# Minibinder variants against bacterial holo-[acyl-carrier-protein] synthase

The target is bacterial holo-[acyl-carrier-protein] synthase.

Target sequence: MSVIGTGVDLVECARIQRSIDRFGDHFLHRVFTDGEIEYSMSMKFPERHLAARFAGKEAVAKAFGTGIGKAMGWRNIDIRKKESGEPFLVFSGPAEAFAAKRGVTSALITLSHTEHHAMASVVLQGPQSETRISRTHTN

Starting binder sequence: NSSDFTFLAVLISLERDIILKEAKKNGIKLTKQEVRDKLKEKFDEIAAEYGITDITFEELMAQ

In silico complex, binder last:
Amino acid sequence: MSVIGTGVDLVECARIQRSIDRFGDHFLHRVFTDGEIEYSMSMKFPERHLAARFAGKEAVAKAFGTGIGKAMGWRNIDIRKKESGEPFLVFSGPAEAFAAKRGVTSALITLSHTEHHAMASVVLQGPQSETRISRTHTN
Amino acid sequence: NSSDFTFLAVLISLERDIILKEAKKNGIKLTKQEVRDKLKEKFDEIAAEYGITDITFEELMAQ
């Protein structure tokens, strides 16, 4: 396995809350999957968990080098949790096709937040590529 | 700051939807330039509210 890309993003939790206050469900459903909203809203401080997932989607887009757009759409990047609490990525639609086209077979994510900021880090991996380097043979 | 750019892009897309919905509700057909002018007003308001000073409306719309 070799690294195809990495990305990191940092998000102010207050900006997420301000966006929710201004736009309500329109903001939430533009950016987040139904599962992400359900999970985050079940938590004591939903805006921290939503900010972490916003940062996660940004970090994914940076790792692919595309930014958020047609290939890496907001709702095509789904951040879920295992029973252990470990976050994991699920790509759908155009994002799934694009990840496959890029040879991505593993996408790792970690999330962290404080009262004021949330961040995410993403590592994309795929099969090792061959290195085409001519070696000088001296005998 | 890529987070600032992404936030503005999302919020301006939502404002565009609101502008178009309100125009349709009132039987008004806006030109592309009229929509752009209204978006500029919303951009200035939102950028000030969020304390974002390093991204221009032109940069945001050039995507």
């Amino acid at each position: 396995m070799s690294v195809i890309g990495t990305g990191v993003d940092l998000v102010e939790c207050a900006r997420i809350q301000r966006s929710i206050d201004r736009f309500g469900d329109h903001f939430l459903h533009r950016v987040f999957t139904d599962g992400e909203i359900e999970y985050s809203m079940s938590m004591k401080f939903p805006e921290r968990h939503l900010a972490a997932r916003f940062a996660g989607k940004e970090a994914v887009a940076k790792a692919f080098g595309t930014g958020i757009g047609k290939a890496m759409g907001w709702r095509n990047i789904d951040i879920r949790k295992k029973e252990s609490g470990e976050p994991f990525l699920v790509f759908s639609g155009p994002a799934e096709a694009f990840a496959a086209k890029r040879g991505v077979t593993s996408a790792l994510i970690t999330l962290s937040h404080t009262e004021h900021h949330a961040m995410a880090s993403v590592v994309l991996q795929g099969p090792q590529s061959e290195t085409r380097i001519s070696r000088t043979h001296t005998n | 700051n890529s987070s600032d750019f992404t936030f503005l892009a999302v919020l301006i897309s939502l404002e565009r939807d609101i502008i178009l919905k309100e125009a349709k509700k009132n039987g008004i057909k806006l030109t592309k330039q009229e929509v752009r002018d209204k978006l500029k007003e919303k951009f200035d308001e939102i950028a000030a509210e969020y304390g974002i000073t390093d991204i221009t409306f032109e940069e945001l719309m050039a995507q």

All structures and effects on binding here are computed, so they are presumably sensible estimates but not measurements.

## Variant 1: F7D

What happens when aspartate replaces Phe7 in the binder's first helix?

Prediction: F7D is a large predicted loss. Phe7 rests against the target's Val11, Arg15, Ile16, Phe27 and Phe54, whereas the aspartate variant cannot be placed reliably. A short, charged side chain probably suits this largely hydrophobic pocket poorly. The starting design remains the incumbent, the best design so far.

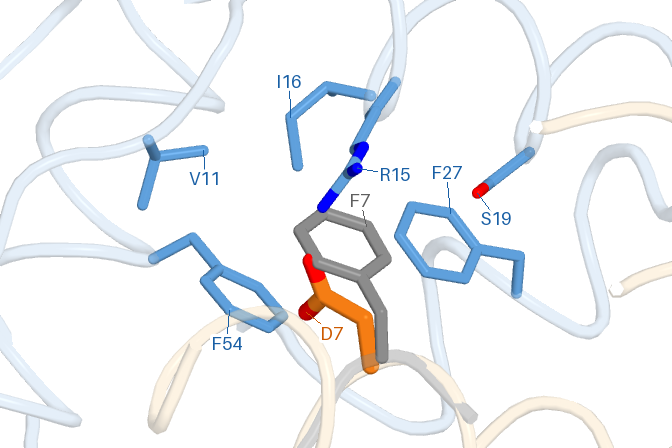
F7D overlaid on the earlier design's pose, with the old side chain gray, the new one orange, and target residues including Arg15, Phe27 and Phe54 blue. Throughout, dashed lines are the polar contacts of just the one model drawn; the text follows the consensus of the predictions, so the two can differ.

## Variant 2: E49Q

Does it matter if Glu49, in the binder's second helix, becomes neutral glutamine?

Prediction: E49Q ranks about the same and is not kept. Packing against target Arg18 and a salt bridge to target Arg22 give way to a hydrogen bond with Arg22, which may compensate. Elsewhere, binder Thr6 gains contact with target Ile68, while binder Ser2 and Thr6 lose their hydrogen bonds to the target.

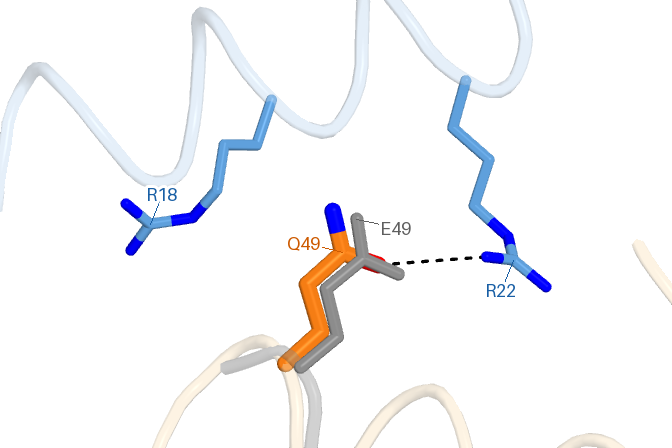
E49Q beside target Arg18 and Arg22.

## Variant 3: T6D

How does aspartate fare in place of Thr6 in the binder's first helix?

Prediction: T6D is predicted to improve binding, and this variant becomes the incumbent. Thr6 hydrogen-bonds to target Glu58 and lies against Glu58 and Trp74. Asp6 keeps that packing and adds target Ile68, but trades the hydrogen bond for a close approach of like charges. Binder Ser2 also loses its bond to target Lys62. The added packing may contribute, but the contacts do not readily explain the gain.

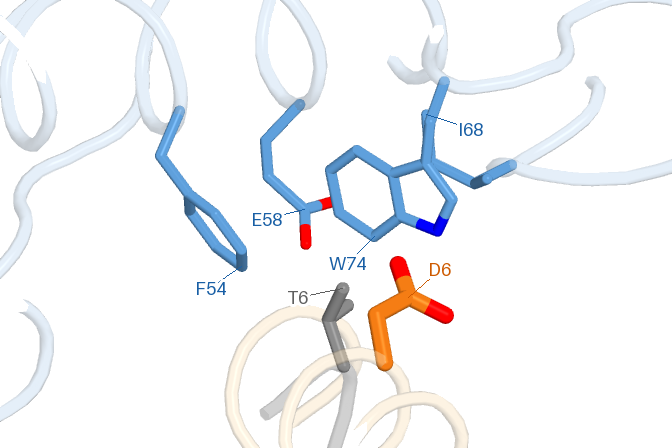
T6D among target Phe54, Glu58, Ile68 and Trp74.

## Variant 4: V10Q

What does glutamine do in place of the binder's first-helix Val10?

Prediction: V10Q is expected to hurt binding greatly. Valine nestles against target Phe27, Val31 and Trp74. Glutamine keeps Trp74 and reaches target Arg30, but loses Phe27 and Val31. This patch seems to prefer a compact, nonpolar side chain, and Val10 stays.

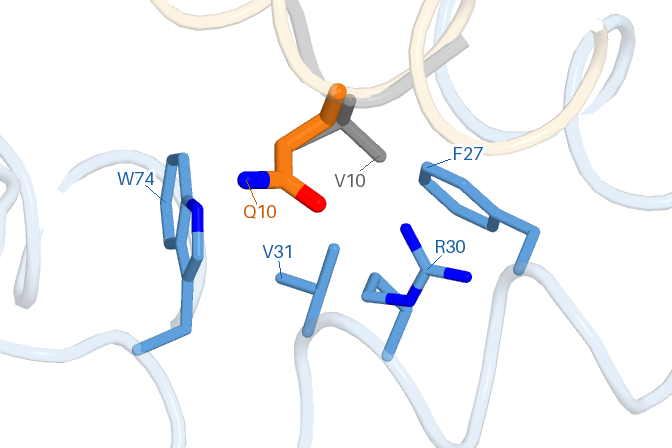
V10Q with target Phe27, Arg30, Val31 and Trp74.

## Variant 5: K42L

What follows when Lys42, in the binder's second helix, becomes leucine?

Prediction: K42L ranks worse and is dropped. Lysine holds a positive charge near target Arg22; leucine removes it and only grazes target Arg22 and Phe23. Binder Glu15, however, loses its salt bridge to Arg22 and its contact with Phe23, and binder Ile46 parts from Arg22. These losses may outweigh any relief from repulsion.

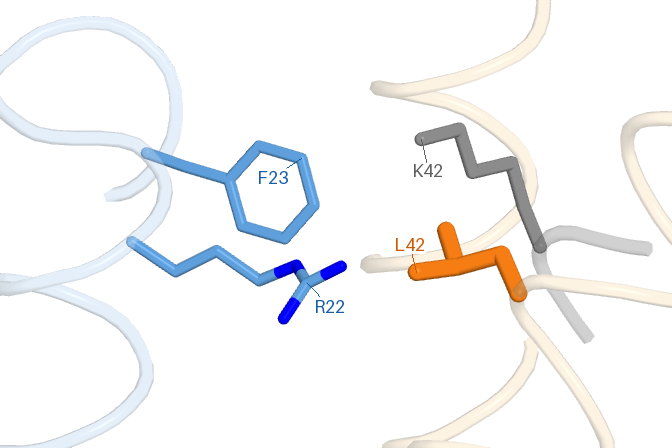
K42L near target Arg22 and Phe23.

## Variant 6: E49Q

With Asp6 now in the binder, how does glutamine at position 49 compare?

Prediction: E49Q again leaves predicted binding essentially unchanged, so Glu49 stays. Here the glutamate forms salt bridges with target Arg18 and Arg22, while glutamine only hydrogen-bonds to Arg22. Binder Tyr50 also loses its backbone hydrogen bond to target Arg15. The charge at position 49 appears dispensable.

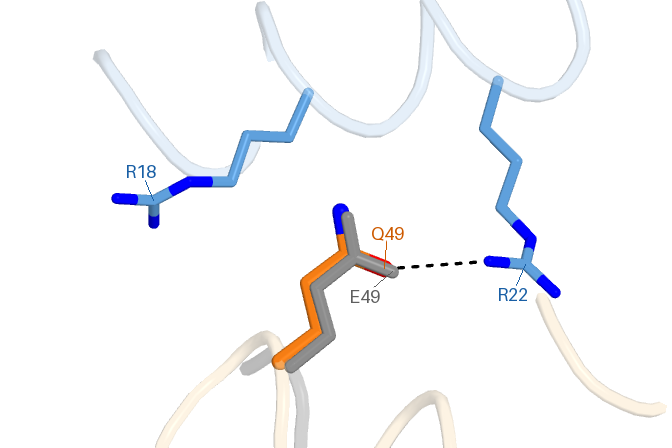
E49Q with target Arg18 and Arg22.

## Variant 7: D4Y

What is the effect of tyrosine in place of Asp4, early in the binder's first helix?

Prediction: D4Y is a far poorer predicted binder and is set aside. A salt bridge with target Arg15 becomes simple packing, and binder Glu49 no longer rests on target Arg18. Either the lost charge or the added bulk could be responsible.

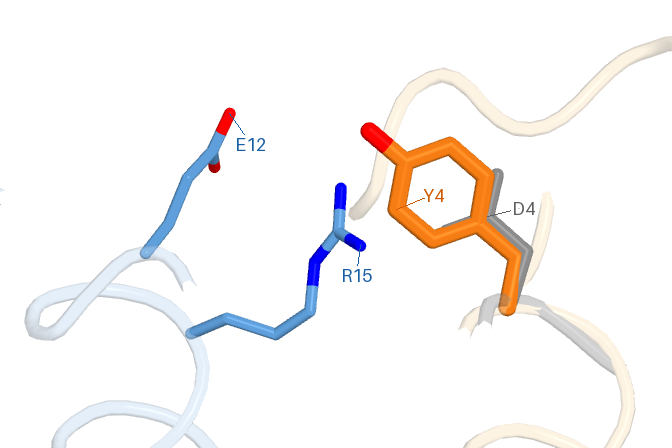
D4Y beside target Glu12 and Arg15.

## Variant 8: E45N

How does the binder respond when its second-helix Glu45 becomes asparagine?

Prediction: E45N ranks about level with the incumbent, which stands. The shorter, neutral side chain gives up a salt bridge to target Arg22 and finds no lasting contact. Binder Lys42 also no longer sits close to Arg22, perhaps offsetting that loss.

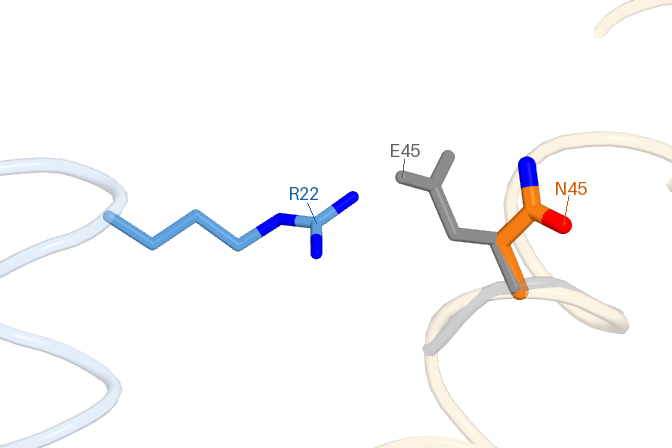
E45N with target Arg22.

## Variant 9: D4V

What if the binder's Asp4 becomes valine?

Prediction: D4V makes little predicted difference and is not adopted. Valine only brushes target Arg15, so the salt bridge disappears, as do some contacts made by binder Asp6, Glu49 and Tyr50. Since losing the bridge is tolerated here, tyrosine's penalty more likely comes from its size or shape.

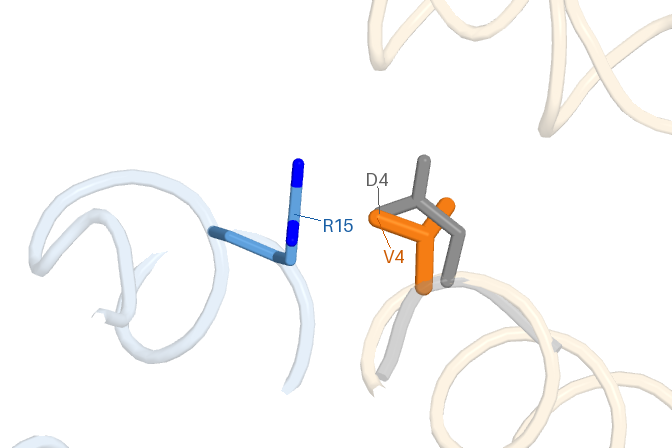
D4V next to target Arg15.

## Variant 10: I18Y

How does tyrosine compare with Ile18, farther along the binder's first helix?

Prediction: I18Y is expected neither to help nor to hurt, and Ile18 stays. Isoleucine leans on target Phe23, while tyrosine makes no consistent contact with the target. That packing apparently contributes little.

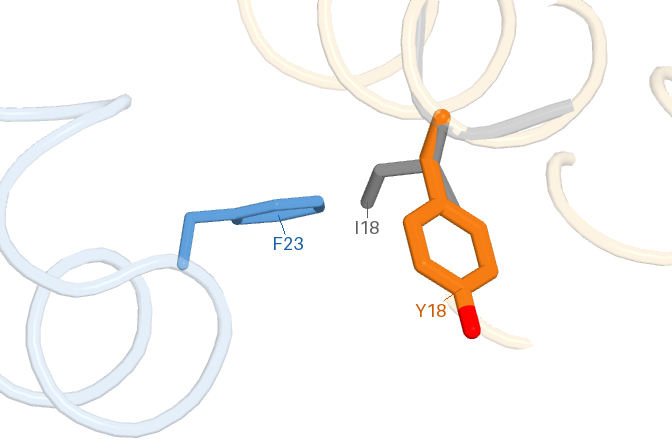
I18Y with target Phe23.

## Variant 11: Y50W

What comes of exchanging Tyr50, in the binder's second helix, for tryptophan?

Prediction: Y50W roughly ties with the incumbent and is not kept. Tryptophan preserves packing against target Arg15 and Arg18 but loses the hydrogen bonds to target Arg15 and Ser19. Elsewhere, binder Phe7 gains some packing while Asp6 and Glu49 lose some. The hydrogen bonds seem unnecessary.

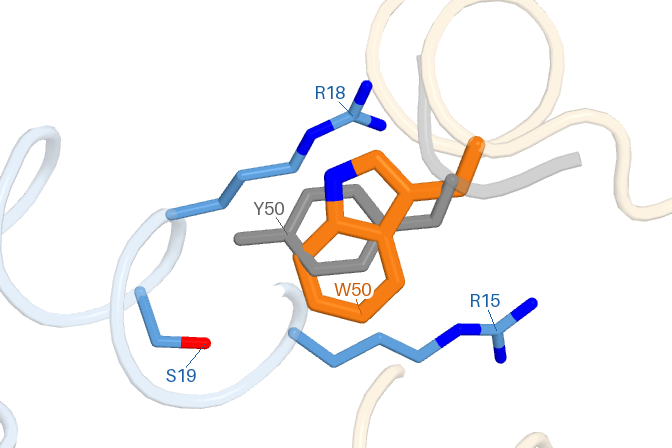
Y50W among target Arg15, Arg18 and Ser19.

## Variant 12: F7A

What happens with alanine in place of the binder's Phe7?

Prediction: F7A is predicted to impair binding severely, so the incumbent holds. Without the ring that contacts target Arg15, Ile16, Phe27 and Phe54, no dependable bound arrangement emerges. Alanine adds no charge, which suggests that leaving this pocket unfilled is damaging in itself.

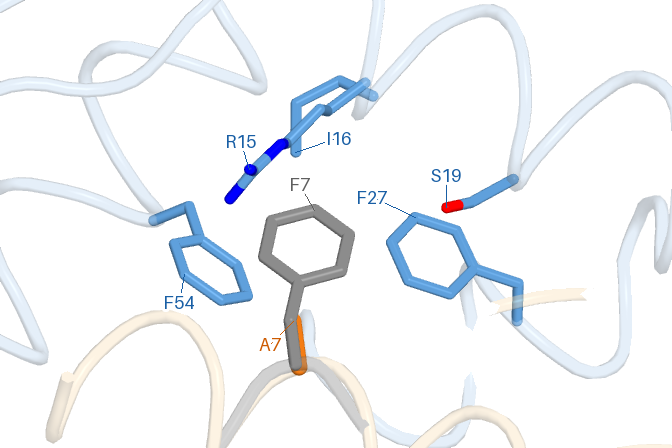
F7A overlaid on the earlier design's pose, with target Arg15, Ile16, Ser19, Phe27 and Phe54.

## Variant 13: Y50T

How does the smaller threonine fare in place of the binder's Tyr50?

Prediction: Y50T ranks much the same, and Tyr50 is retained. Threonine gives up tyrosine's packing and hydrogen bonds and scarcely reaches target Arg18, against which binder Glu49 also stops packing. Despite its many contacts, position 50 appears not to need an aromatic ring.

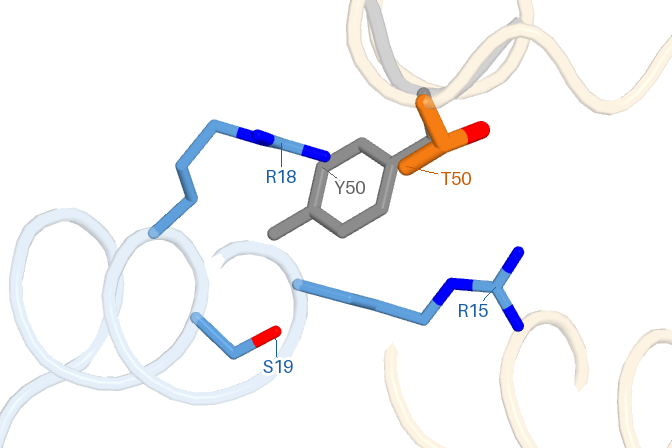
Y50T with target Arg15, Arg18 and Ser19.

## Variant 14: F7L

What does leucine do in place of the binder's Phe7?

Prediction: F7L is a predicted gain and joins T6D in the new incumbent. Leucine keeps contact with target Arg15, Phe27 and Phe54 but not Ile16. No new contact accounts for the gain; perhaps a branched hydrophobic side chain fits the pocket more comfortably than a flat ring.

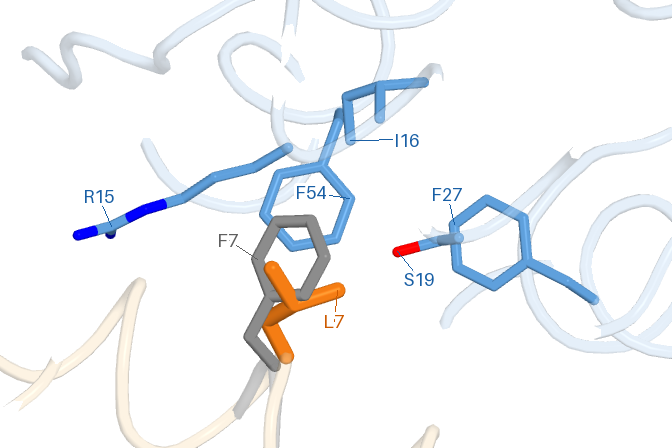
F7L among target Arg15, Ile16, Ser19, Phe27 and Phe54.

## Variant 15: L7Y

How does tyrosine compare with the binder's new Leu7?

Prediction: L7Y is a poorer predicted binder, so leucine stays. Tyrosine still contacts target Arg15 and Phe54 and adds hydrogen bonds to target Ser19 and the Arg15 backbone. However, it loses target Phe27, and binder Tyr50 loses its own bonds to Arg15 and Ser19. The hydroxyl may draw the ring away from the pocket's nonpolar side.

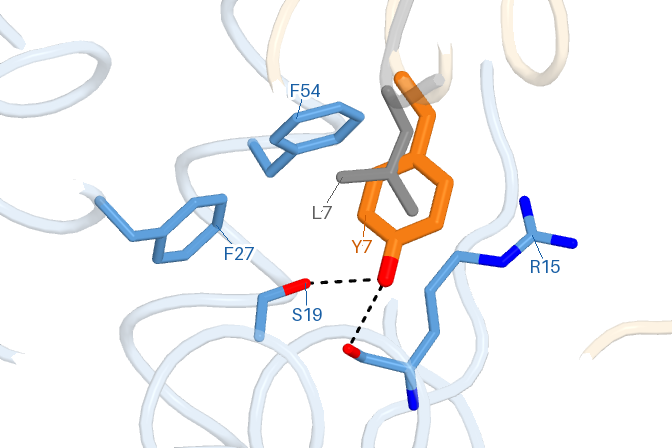
L7Y with target Arg15, Ser19, Phe27 and Phe54.

## Variant 16: E49D

Does shortening the binder's Glu49 to aspartate matter?

Prediction: E49D has no appreciable predicted effect and is not carried forward. Glutamate lies against target Arg18 and pairs with target Arg22, whereas aspartate forms its salt bridge with Arg18. Either arginine seems an acceptable partner.

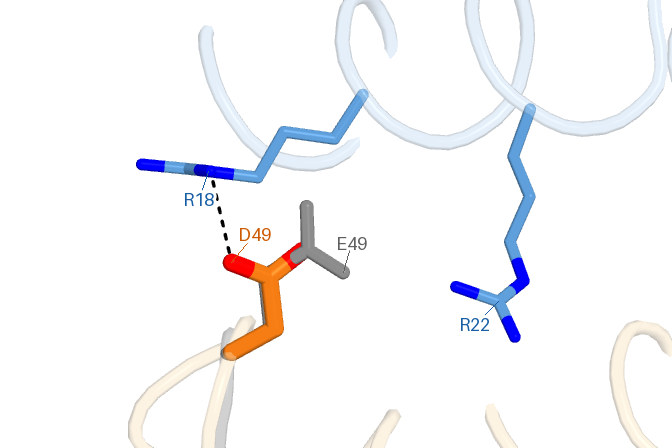
E49D beside target Arg18 and Arg22.

## The final design: T6D and F7L

The best design overall carries the replacements T6D and F7L. It ranks far better than the start, and its interface is predicted with confidence.

Final binder sequence: NSSDFDLLAVLISLERDIILKEAKKNGIKLTKQEVRDKLKEKFDEIAAEYGITDITFEELMAQ

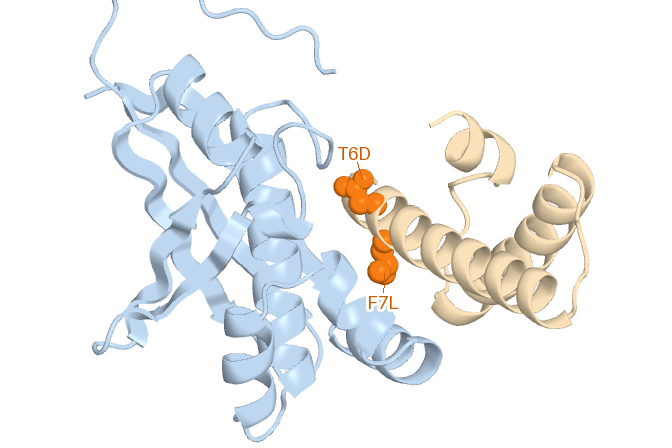
The whole final complex, with the target pale blue, the binder pale orange, and the side chains changed by T6D and F7L as orange spheres.

## What this target wants from a binder

The predictions favor a hydrophobic face on the binder's first helix, anchored at positions 7 and 10. Position 7 calls for a sizeable nonpolar side chain against target Arg15, Phe27 and Phe54: leucine ranks above phenylalanine and tyrosine. At position 10, compact valine suits target Phe27, Val31 and Trp74. Aspartate outranks threonine at position 6, despite nearby target Glu58. Binder Leu11 and Leu14 extend the nonpolar face, and Ser13 and Asp17 engage target Arg30, though no variant tests these positions.

Binder positions 18, 45, 49 and 50 tolerate the replacements tried, so a salt bridge or hydrogen bond is not necessarily important just because it is present. Likewise, a nearby like charge need not be removed: lysine at position 42 ranks above leucine beside target Arg22.

Above all, the predictions favor avoiding tiny or acidic side chains at binder position 7, polar glutamine at position 10 and bulky tyrosine at position 4.